An isoleucine on a loop, just past a short helical stretch, is the most distinctive residue of this site on PTS sugar transporter subunit IIB from Coriobacteriales. Nearby lie a methionine, a glycine-containing loop and several positively charged side chains. All structures and binding effects described here were computed, and none was measured.

Target sequence: MANKRVIIACGNGVATSTVVAAKVKDYCAANGVSIDVTQCRMIELHDKADDYDLVVTTGKFSDPDIKTPCIMAISLLTGINEEPTLQKIVAALQD

Starting nanobody (VHH): QVQLVESGGGLVQAGGSLRLSCAASGFTFSTYTVAWYRQAPGKEREWVAAISSGGDDTRYADSVKGRFTISRDNAKNTVYLQMNSLKPEDTAVYYCNVFREDGGDLDEEYWGQGTQVTVSA

The two are predicted to dock like this:
């Protein structure tokens, strides 16, 4: 099976998206899901999101033209109460 | 009616200290995680610190660990950021923001005006 493709968007700070990307990748791998992670800025999602299996954001994002599921994951930015969010991400990526 | 008001900024020399406050009103503040962010001129806004709704879990960006302390007083609907050992790189407008993964009783993302911190060499 091909890896699932995840795009991670943050409205501010590229370093913040890198931390979130690492957490998602590590948690998915620990749960048997191999992913390819791409990072972008929130403003870029309109052009990129539908090429991916899941969108993960560190802020509120809504675009009715985007078909890809989106999970708001501010908890992964802060590190507070992140387990439920990681569980949602894995669930969204499992067949 | 939802308000987040940052205060306590100012001009300080490197090595100095400031204490920022974020006063909240118009929502159930005590159920929200609170985070501080900062934005320097010409840079994107970056996360600095966060505190859980009960105050028992605090987290920090690597760039501020050991120098900054976040705290909250739910009876006063206020979050604080104690900034010690300030560096010129800490110069920015500081904002507080609140969130719950389920959205809570807020239907939008609210930002205050921010408070300016300027650290001179």
């Amino acid at each position: 099976m091909a890896n699932k493709r995840v795009i991670i968007a943050c409205g501010n700070g590229v370093a913040t998206s890198t931390v979130v990307a690492a957490k998602v990748k590590d948690y998915c791998a620990a749960n048997g899901v191999s992913i390819d992670v791409t990072q972008c800025r929130m403003i870029e999602l309109h052009d990129k999101a539908d090429d991916y299996d899941l969108v993960v954001t560190t802020g509120k994002f809504s675009d009715p033209d985007i078909k890809t599921p989106c999970i708001m994951a501010i908890s992964l930015l802060t590190g507070i109460n992140e387990e439920p969010t990681l569980q949602k991400i894995v669930a969204a990526l499992q067949d | 009616q939802v308000q987040l008001v940052e205060s306590g900024g100012g001009l300080v020399q490197a090595g100095g200290s400031l204490r920022l406050s974020c006063a909240a009103s118009g929502f159930t503040f005590s159920t929200y995680t609170v985070a501080w962010y900062r934005q320097a001129p010409g840079k994107e806004r970056e996360w600095v610190a966060a505190i859980s709704s009960g105050g028992d879990d605090t987290r920090y960006a690597d760039s501020v660990k050991g120098r900054f302390t976040i705290s909250r007083d739910n009876a006063k609907n206020t979050v604080y950021l104690q900034m010690n050992s300030l560096k010129p790189e800490d110069t920015a407008v500081y904002y507080c923001n609140v969130f719950r993964e389920d959205g809570g009783d807020l239907d939008e993302e609210y930002w205050g005006q921010g408070t300016q911190v300027t650290v001179s060499a």

Both chains are numbered sequentially, without an antibody numbering scheme. In the starting model, the nanobody's framework residues E44, R45 and W47 met target R41, N12, G13, L77 and T78. Its CDR2 lay against target T78, G79 and I80, and its CDR3 reached target I74, S75 and T85. Every mutation was made in the nanobody, on the best design so far, called the template.

## Trial 1: T33→Y/R59→D/F99→W

With T33→Y/R59→D/F99→W, the nanobody was expected to be a much weaker binder. T33 in CDR1 had grazed target I80, R59 in CDR2 had lain against target G79 and I80 with a hydrogen bond to the G79 backbone, and F99 in CDR3 had rested on target I74. The variant could not be placed reliably. Aspartate cannot donate arginine's hydrogen bond, and the larger rings may have crowded the interface, but these effects were not separated.

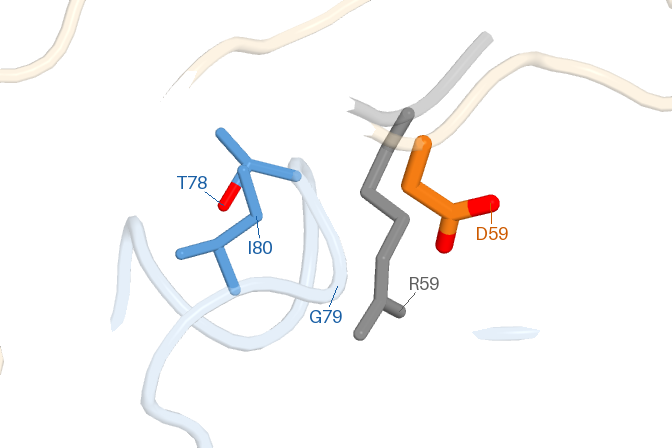
R59→D is shown beside target T78, G79 and I80, with the old side chain gray, the new one orange and target residues blue. These views use one predicted model apiece and draw its polar contacts as dashes; the description keeps to bonds found in a majority of the models.

## Trial 2: D57→I/E101→N/L106→F

D57→I/E101→N/L106→F was expected to give a weaker binder. D57 in CDR2 and L106 in CDR3 had only brushed target I80 and K60, respectively, whereas E101 in CDR3 had hydrogen-bonded to target S75 and T85. No dependable pose emerged. The shorter, uncharged asparagine may have fallen short of those hydroxyl groups, though the other mutations could have contributed.

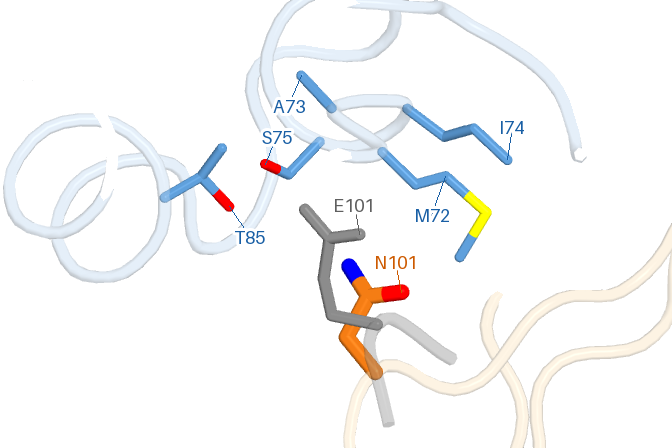
E101→N, laid onto the template's pose, is shown with target M72, A73, I74, S75 and T85.

## Trial 3: F29→I/D57→L/D102→T

The variant F29→I/D57→L/D102→T was expected to be a weaker binder. Neither F29 in CDR1 nor D102 in CDR3 had touched the target steadily, and D57 had only skimmed target I80. The placement nevertheless became uncertain, which these marginal contacts did not explain.

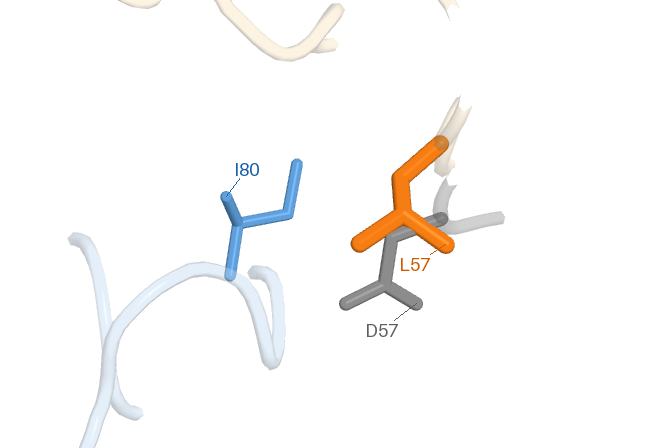
D57→L is shown next to target I80.

## Trial 4: R59→S

R59→S alone was expected to make a weaker binder, and it left no trustworthy pose. Serine is probably too short either to cover target G79 and I80 or to reach the G79 backbone as arginine had. Because nothing else changed, this trial suggested that the loop wants a long side chain opposite it.

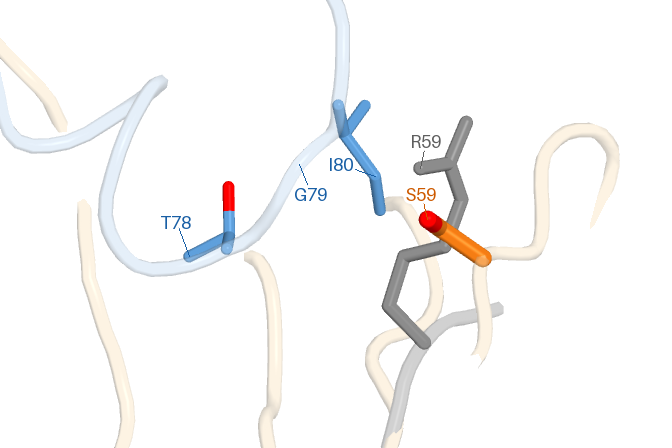
R59→S is shown facing target T78, G79 and I80.

## Trial 5: D57→R/F99→L/E101→Y

After D57→R/F99→L/E101→Y, a much weaker binder was expected. The mutations reversed a charge beside target I80, removed the ring lying on target I74, and replaced the carboxylate bonded to target S75 and T85 with a bulky phenol. No convincing complex formed. Disturbing both CDR3 contacts together was a plausible cause, and the starting design remained the template.

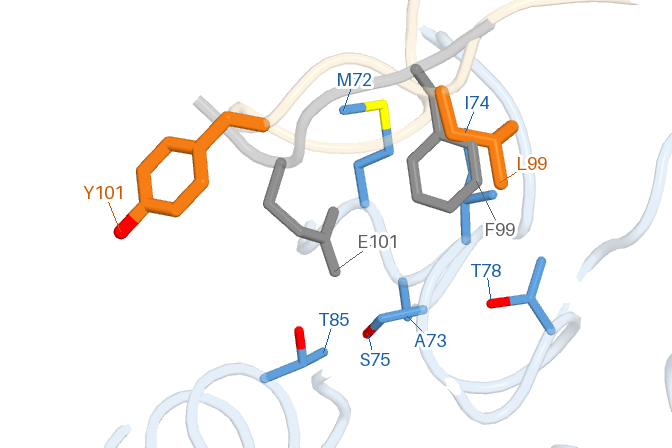
E101→Y and F99→L, laid onto the template's pose, are shown with target M72, A73, I74, S75, T78 and T85.

## Trial 6: R59→K/R100→F/L106→E

With R59→K/R100→F/L106→E, the nanobody was expected to be a much stronger binder. K59 kept the contact with target I80 but lost arginine's hydrogen bond to target G79, so that bond was evidently dispensable. F100 in CDR3 grazed target M72, as R100 had, and E106 made no lasting contact. Elsewhere, nanobody T33 and A50 settled against target I80 and R45 gained a hydrogen bond to the target N12 backbone, while W47 left target L77.

A less positive CDR3 may have suited a surface bearing target K60 and K88, but no single mutation could be credited. All three entered the template.

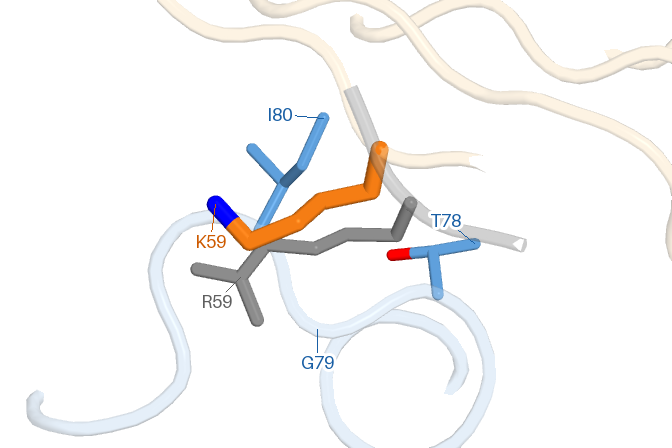
R59→K is shown beside target T78, G79 and I80.

## Trial 7: E106→D

E106→D was expected to yield a stronger binder. Neither acid touched the target steadily, yet nanobody E101 and G104 gained hydrogen bonds involving backbone atoms, with target N81 and K88, respectively. The benefit was probably indirect, with the shorter side chain favoring a different CDR3 shape at the same charge. D106 was carried forward.

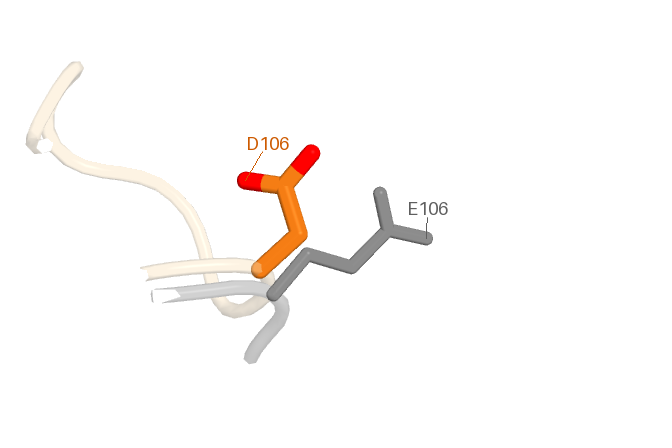
E106→D is shown with no target residue close enough to be drawn.

## Trial 8: N97→S/D107→M

For N97→S/D107→M, the expectation was a much weaker binder. N97 in CDR3 had only brushed target I74. D107, in the same loop, had made a backbone hydrogen bond with target K60, leaned on target M72 and formed a salt bridge with target K88. The variant found no reliable pose. Methionine cannot pair with a lysine's charge, which made D107→M the likelier cause.

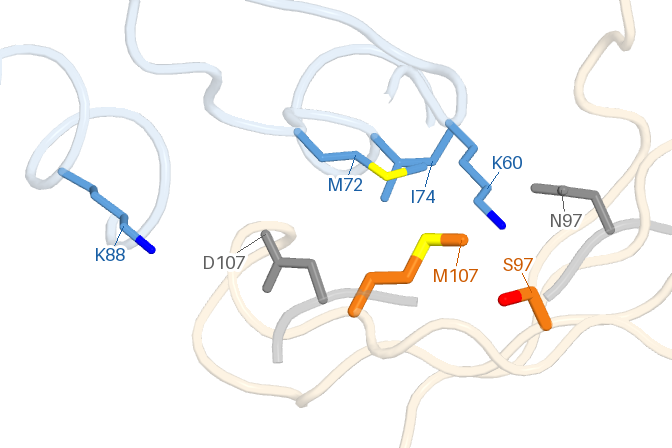
D107→M and N97→S are shown with target K60, M72, I74 and K88.

## Trial 9: A50→L/E109→M

The pair A50→L/E109→M was expected to produce a much weaker binder. A50 in CDR2 had fitted against target T78 and I80, while E109 in CDR3 had lain along target G59 and I74 and hydrogen-bonded to the target K60 backbone. The complex became poorly defined. Leucine may have been too large for alanine's space, and methionine offered length without glutamate's hydrogen-bonding oxygens.

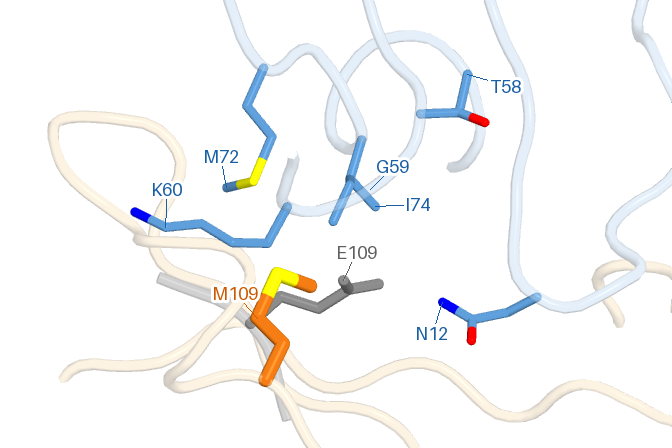
E109→M, laid onto the template's pose, is shown with target N12, T58, G59, K60, M72 and I74.

## Trial 10: F99→Y/D105→P

With F99→Y/D105→P, a stronger binder was expected. Y99 kept the ring's contacts with target I74, S75 and T78 and added a hydrogen bond to T78. Tyrosine suits such a mixed patch, offering a flat face to the isoleucine and a hydroxyl to the threonine. P105 gave up a faint contact with target K88 but may have stiffened CDR3, so the credit could not be divided.

Nanobody D57, K59 and E101 gained packing against target I80, G79 and S75, respectively. E101 lost its packing on target I74, and the hydrogen bonds gained in trial 7 disappeared. Both mutations joined the template.

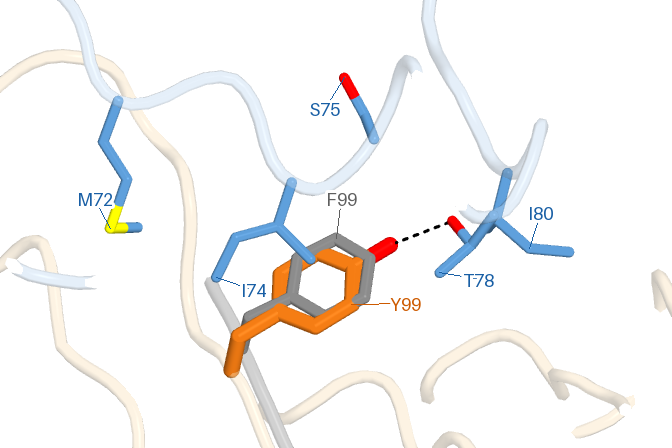
F99→Y is shown among target M72, I74, S75, T78 and I80.

## Trial 11: Y99→A/F100→Y

Y99→A/F100→Y was expected to make a much weaker binder. A99 still reached target I74 but lost S75 and T78, including the hydrogen bond, and Y100 merely skimmed target K60, M72 and I74. Framework Y37 and E44 also lost packing against the target. New contacts, including a salt bridge from nanobody D102 to target K88, apparently could not make up for the missing ring.

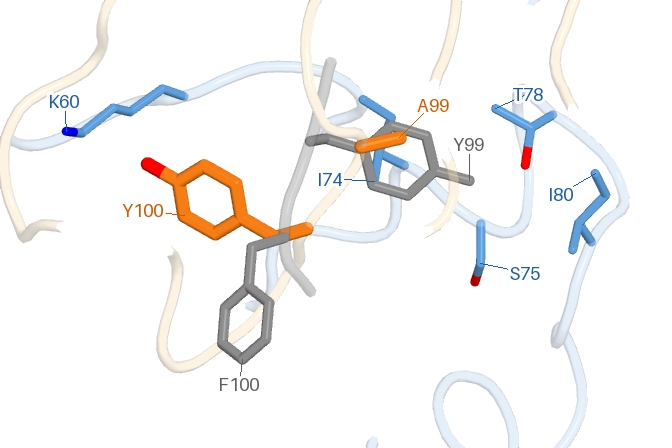
Y99→A and F100→Y are shown with target K60, I74, S75, T78 and I80.

## Trial 12: A50→F/D57→E/E108→T

The combination A50→F/D57→E/E108→T was expected to be a much weaker binder. A50 had sat against target T78 and D57 against target I80, while E108 in CDR3 had only grazed target K60 and M72. No credible pose remained. As in trial 9, a larger residue at nanobody position 50 may have pushed the surfaces apart, although neither trial isolated it.

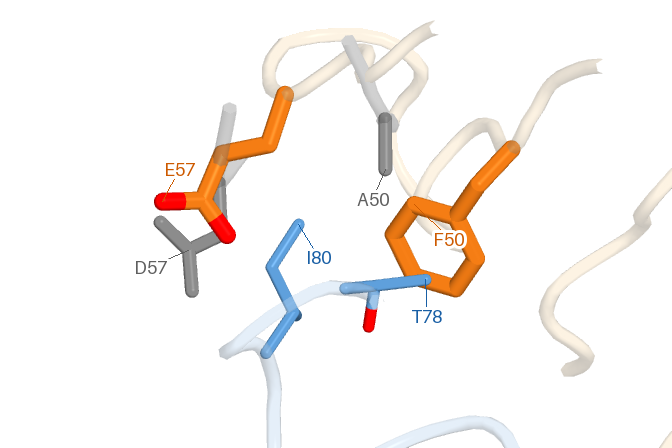
A50→F and D57→E are shown beside target T78 and I80.

## Trial 13: E101→I/D107→S/E109→K

After E101→I/D107→S/E109→K, the nanobody was expected to be a much weaker binder. E101 had lain over target M72, A73 and S75, hydrogen-bonding to the I74 and S75 backbone and the S75 and T85 side chains. I101 touched only target P84. S107 and K109 made no steady contacts, so the hydrogen bonds with target K60 vanished too.

The nanobody shifted, with Y37 moving from target V14 and L77 to I74. Removing these acids together probably released CDR3 from its polar anchors.

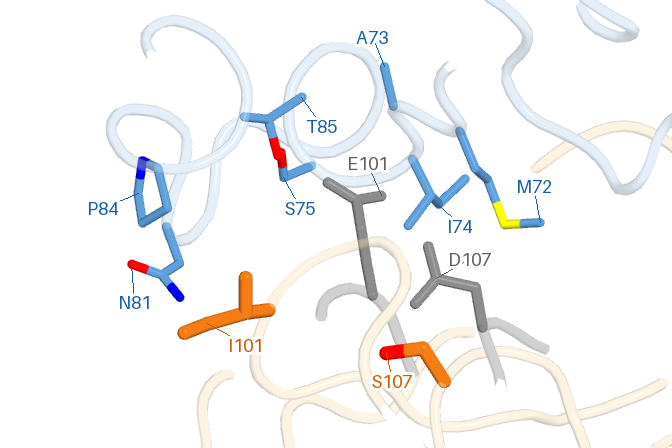
E101→I and D107→S are shown with target M72, A73, I74, S75, N81, P84 and T85.

## Trial 14: S52→Y/F100→D/E108→S

S52→Y/F100→D/E108→S was expected to give a much weaker binder, with no reliable placement. All three positions had been peripheral, with S52 in CDR2 near target I80, F100 near target M72, and E108 near target K60 and M72. Such light contacts did not account for the loss, which may have involved crowding or altered loop shape.

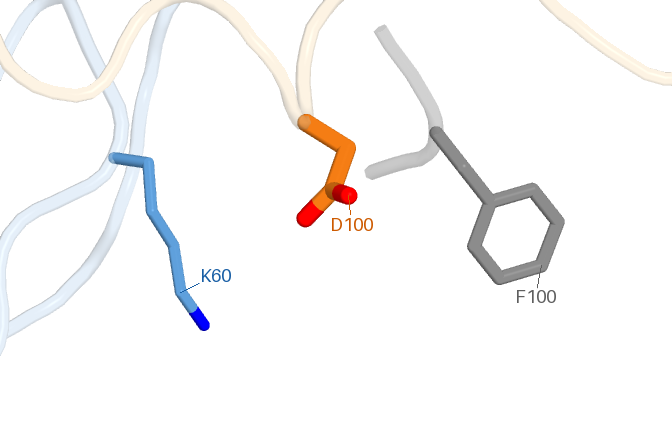
F100→D, laid onto the template's pose, is shown near target K60.

## Trial 15: D107→I/E108→Q

For D107→I/E108→Q, a much weaker binder was expected. I107 lost aspartate's contacts with target K60 and M72, and Q108 made no persistent contact. Farther away, framework Y37 left target L77, E44 lost its salt bridge with target R41, and R45 lost a hydrogen bond to target N12. Neutralizing this part of CDR3 seemed to loosen the wider interface.

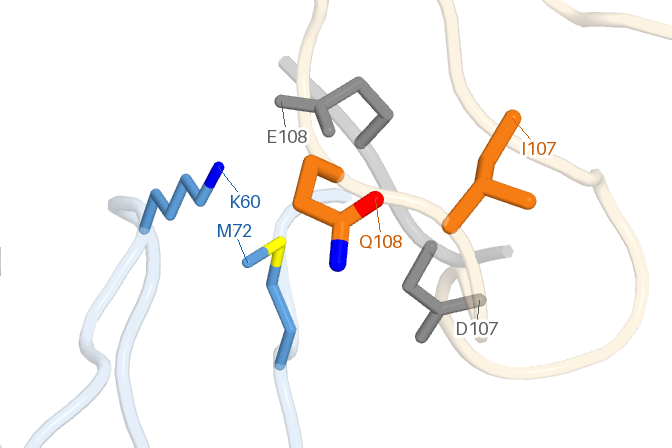
E108→Q and D107→I are shown with target K60 and M72.

## Trial 16: Y99→L

On its own, Y99→L was expected to produce a much weaker binder, and the pose became uncertain. Leucine is hydrophobic, but it lacks both the flat ring that had covered target I74, S75 and T78 and the hydroxyl bonded to T78. Since phenylalanine had also supported a defined complex, the ring probably mattered in its own right.

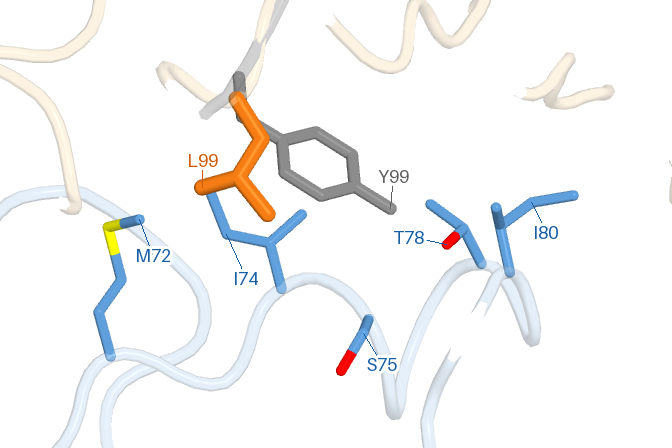
Y99→L, laid onto the template's pose, is shown with target M72, I74, S75, T78 and I80.

## Trial 17: E101→Y/D107→R

With E101→Y/D107→R, the nanobody was expected to be a much weaker binder. Y101 only brushed target M72, losing the hydrogen bonds to target I74, S75 and T85, and R107 made no steady contact. The pose shifted, bringing framework E44 against target M42. A phenol presumably could not replace a carboxylate among so many donors, and arginine may have been repelled by target K60.

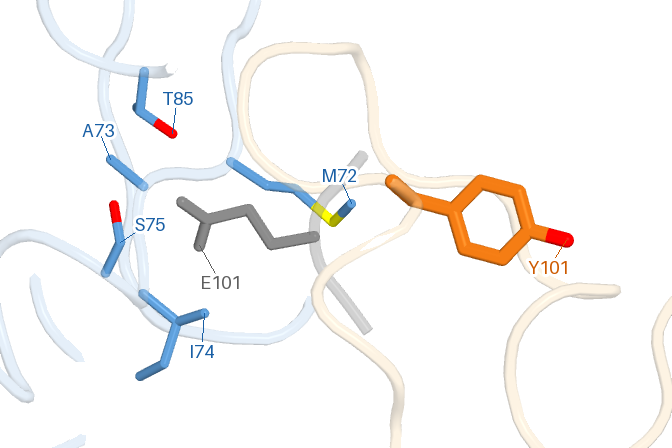
E101→Y is shown facing target M72, A73, I74, S75 and T85.

## Trial 18: D57→Y/E109→D

The variant D57→Y/E109→D was expected to be a much weaker binder and could not be placed with confidence. D109 preserved the charge but may have been too short to lie along target G59 and I74 and reach the K60 backbone. Alternatively, Y57 may have crowded target I80, which D57 already touched.

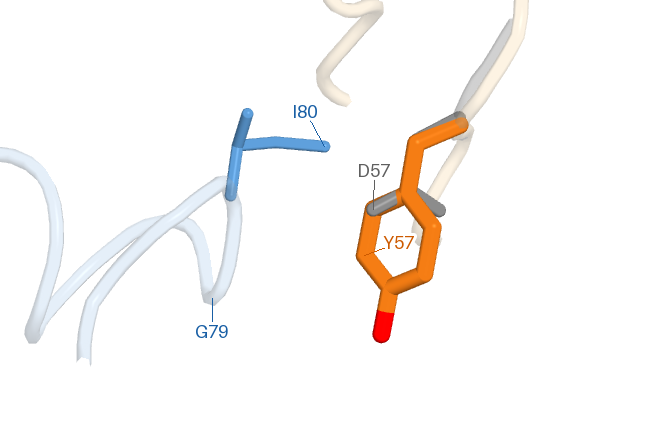
D57→Y, laid onto the template's pose, is shown beside target G79 and I80.

## Trial 19: D57→T/K59→R/Y99→L

D57→T/K59→R/Y99→L was expected to yield a much weaker binder, again without a dependable pose. D57 and K59 had both touched target I80, and Y99 had covered target I74, S75 and T78. Y99→L had already been damaging alone, so this trial showed only that the two CDR2 mutations did not rescue it.

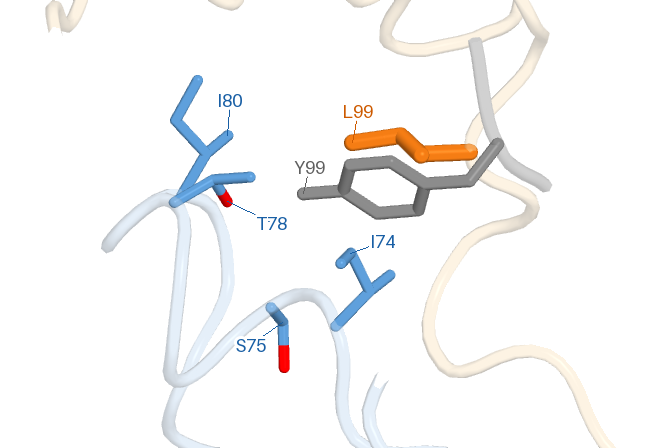
Y99→L is shown with target I74, S75, T78 and I80.

## The final design

The best design was the template from trial 10, carrying R59→K/F99→Y/R100→F/D105→P/L106→D. It had a confidently modelled interface and was expected to be a much stronger binder than the starting nanobody.

Final sequence: QVQLVESGGGLVQAGGSLRLSCAASGFTFSTYTVAWYRQAPGKEREWVAAISSGGDDTKYADSVKGRFTISRDNAKNTVYLQMNSLKPEDTAVYYCNVYFEDGGPDDEEYWGQGTQVTVSA

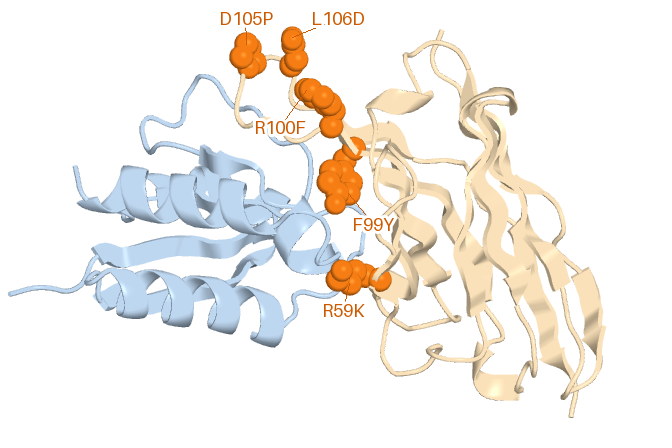
The whole final complex is shown with the target pale blue, the nanobody pale orange and the side chains that differ from the start as orange spheres.

## What this target wants

The predictions favored an aromatic ring at nanobody position 99 over target I74, S75 and T78, with tyrosine adding a hydrogen bond to T78. They favored glutamate at 101 for target S75, T85 and the nearby backbone, and D107 and E109 beside target K60. Around target T78, G79 and I80, they favored a small residue at 50 and a long, positive one at 59. Aspartate at 106 seemed to help indirectly. Framework Y37, E44, R45, W47 and W111 were never varied, but supplied the contacts with target N12 to A15, R41 and L77, and added to those with T78.

The predictions disfavored leucine or alanine at 99, short side chains at 59, bulk at 50, and replacing the acids at 101, 107 or 109. Every variant that altered D57 also fared worse. Of these losses, only R59→S and Y99→L were tested alone, so the rest remain inferences from combined mutations.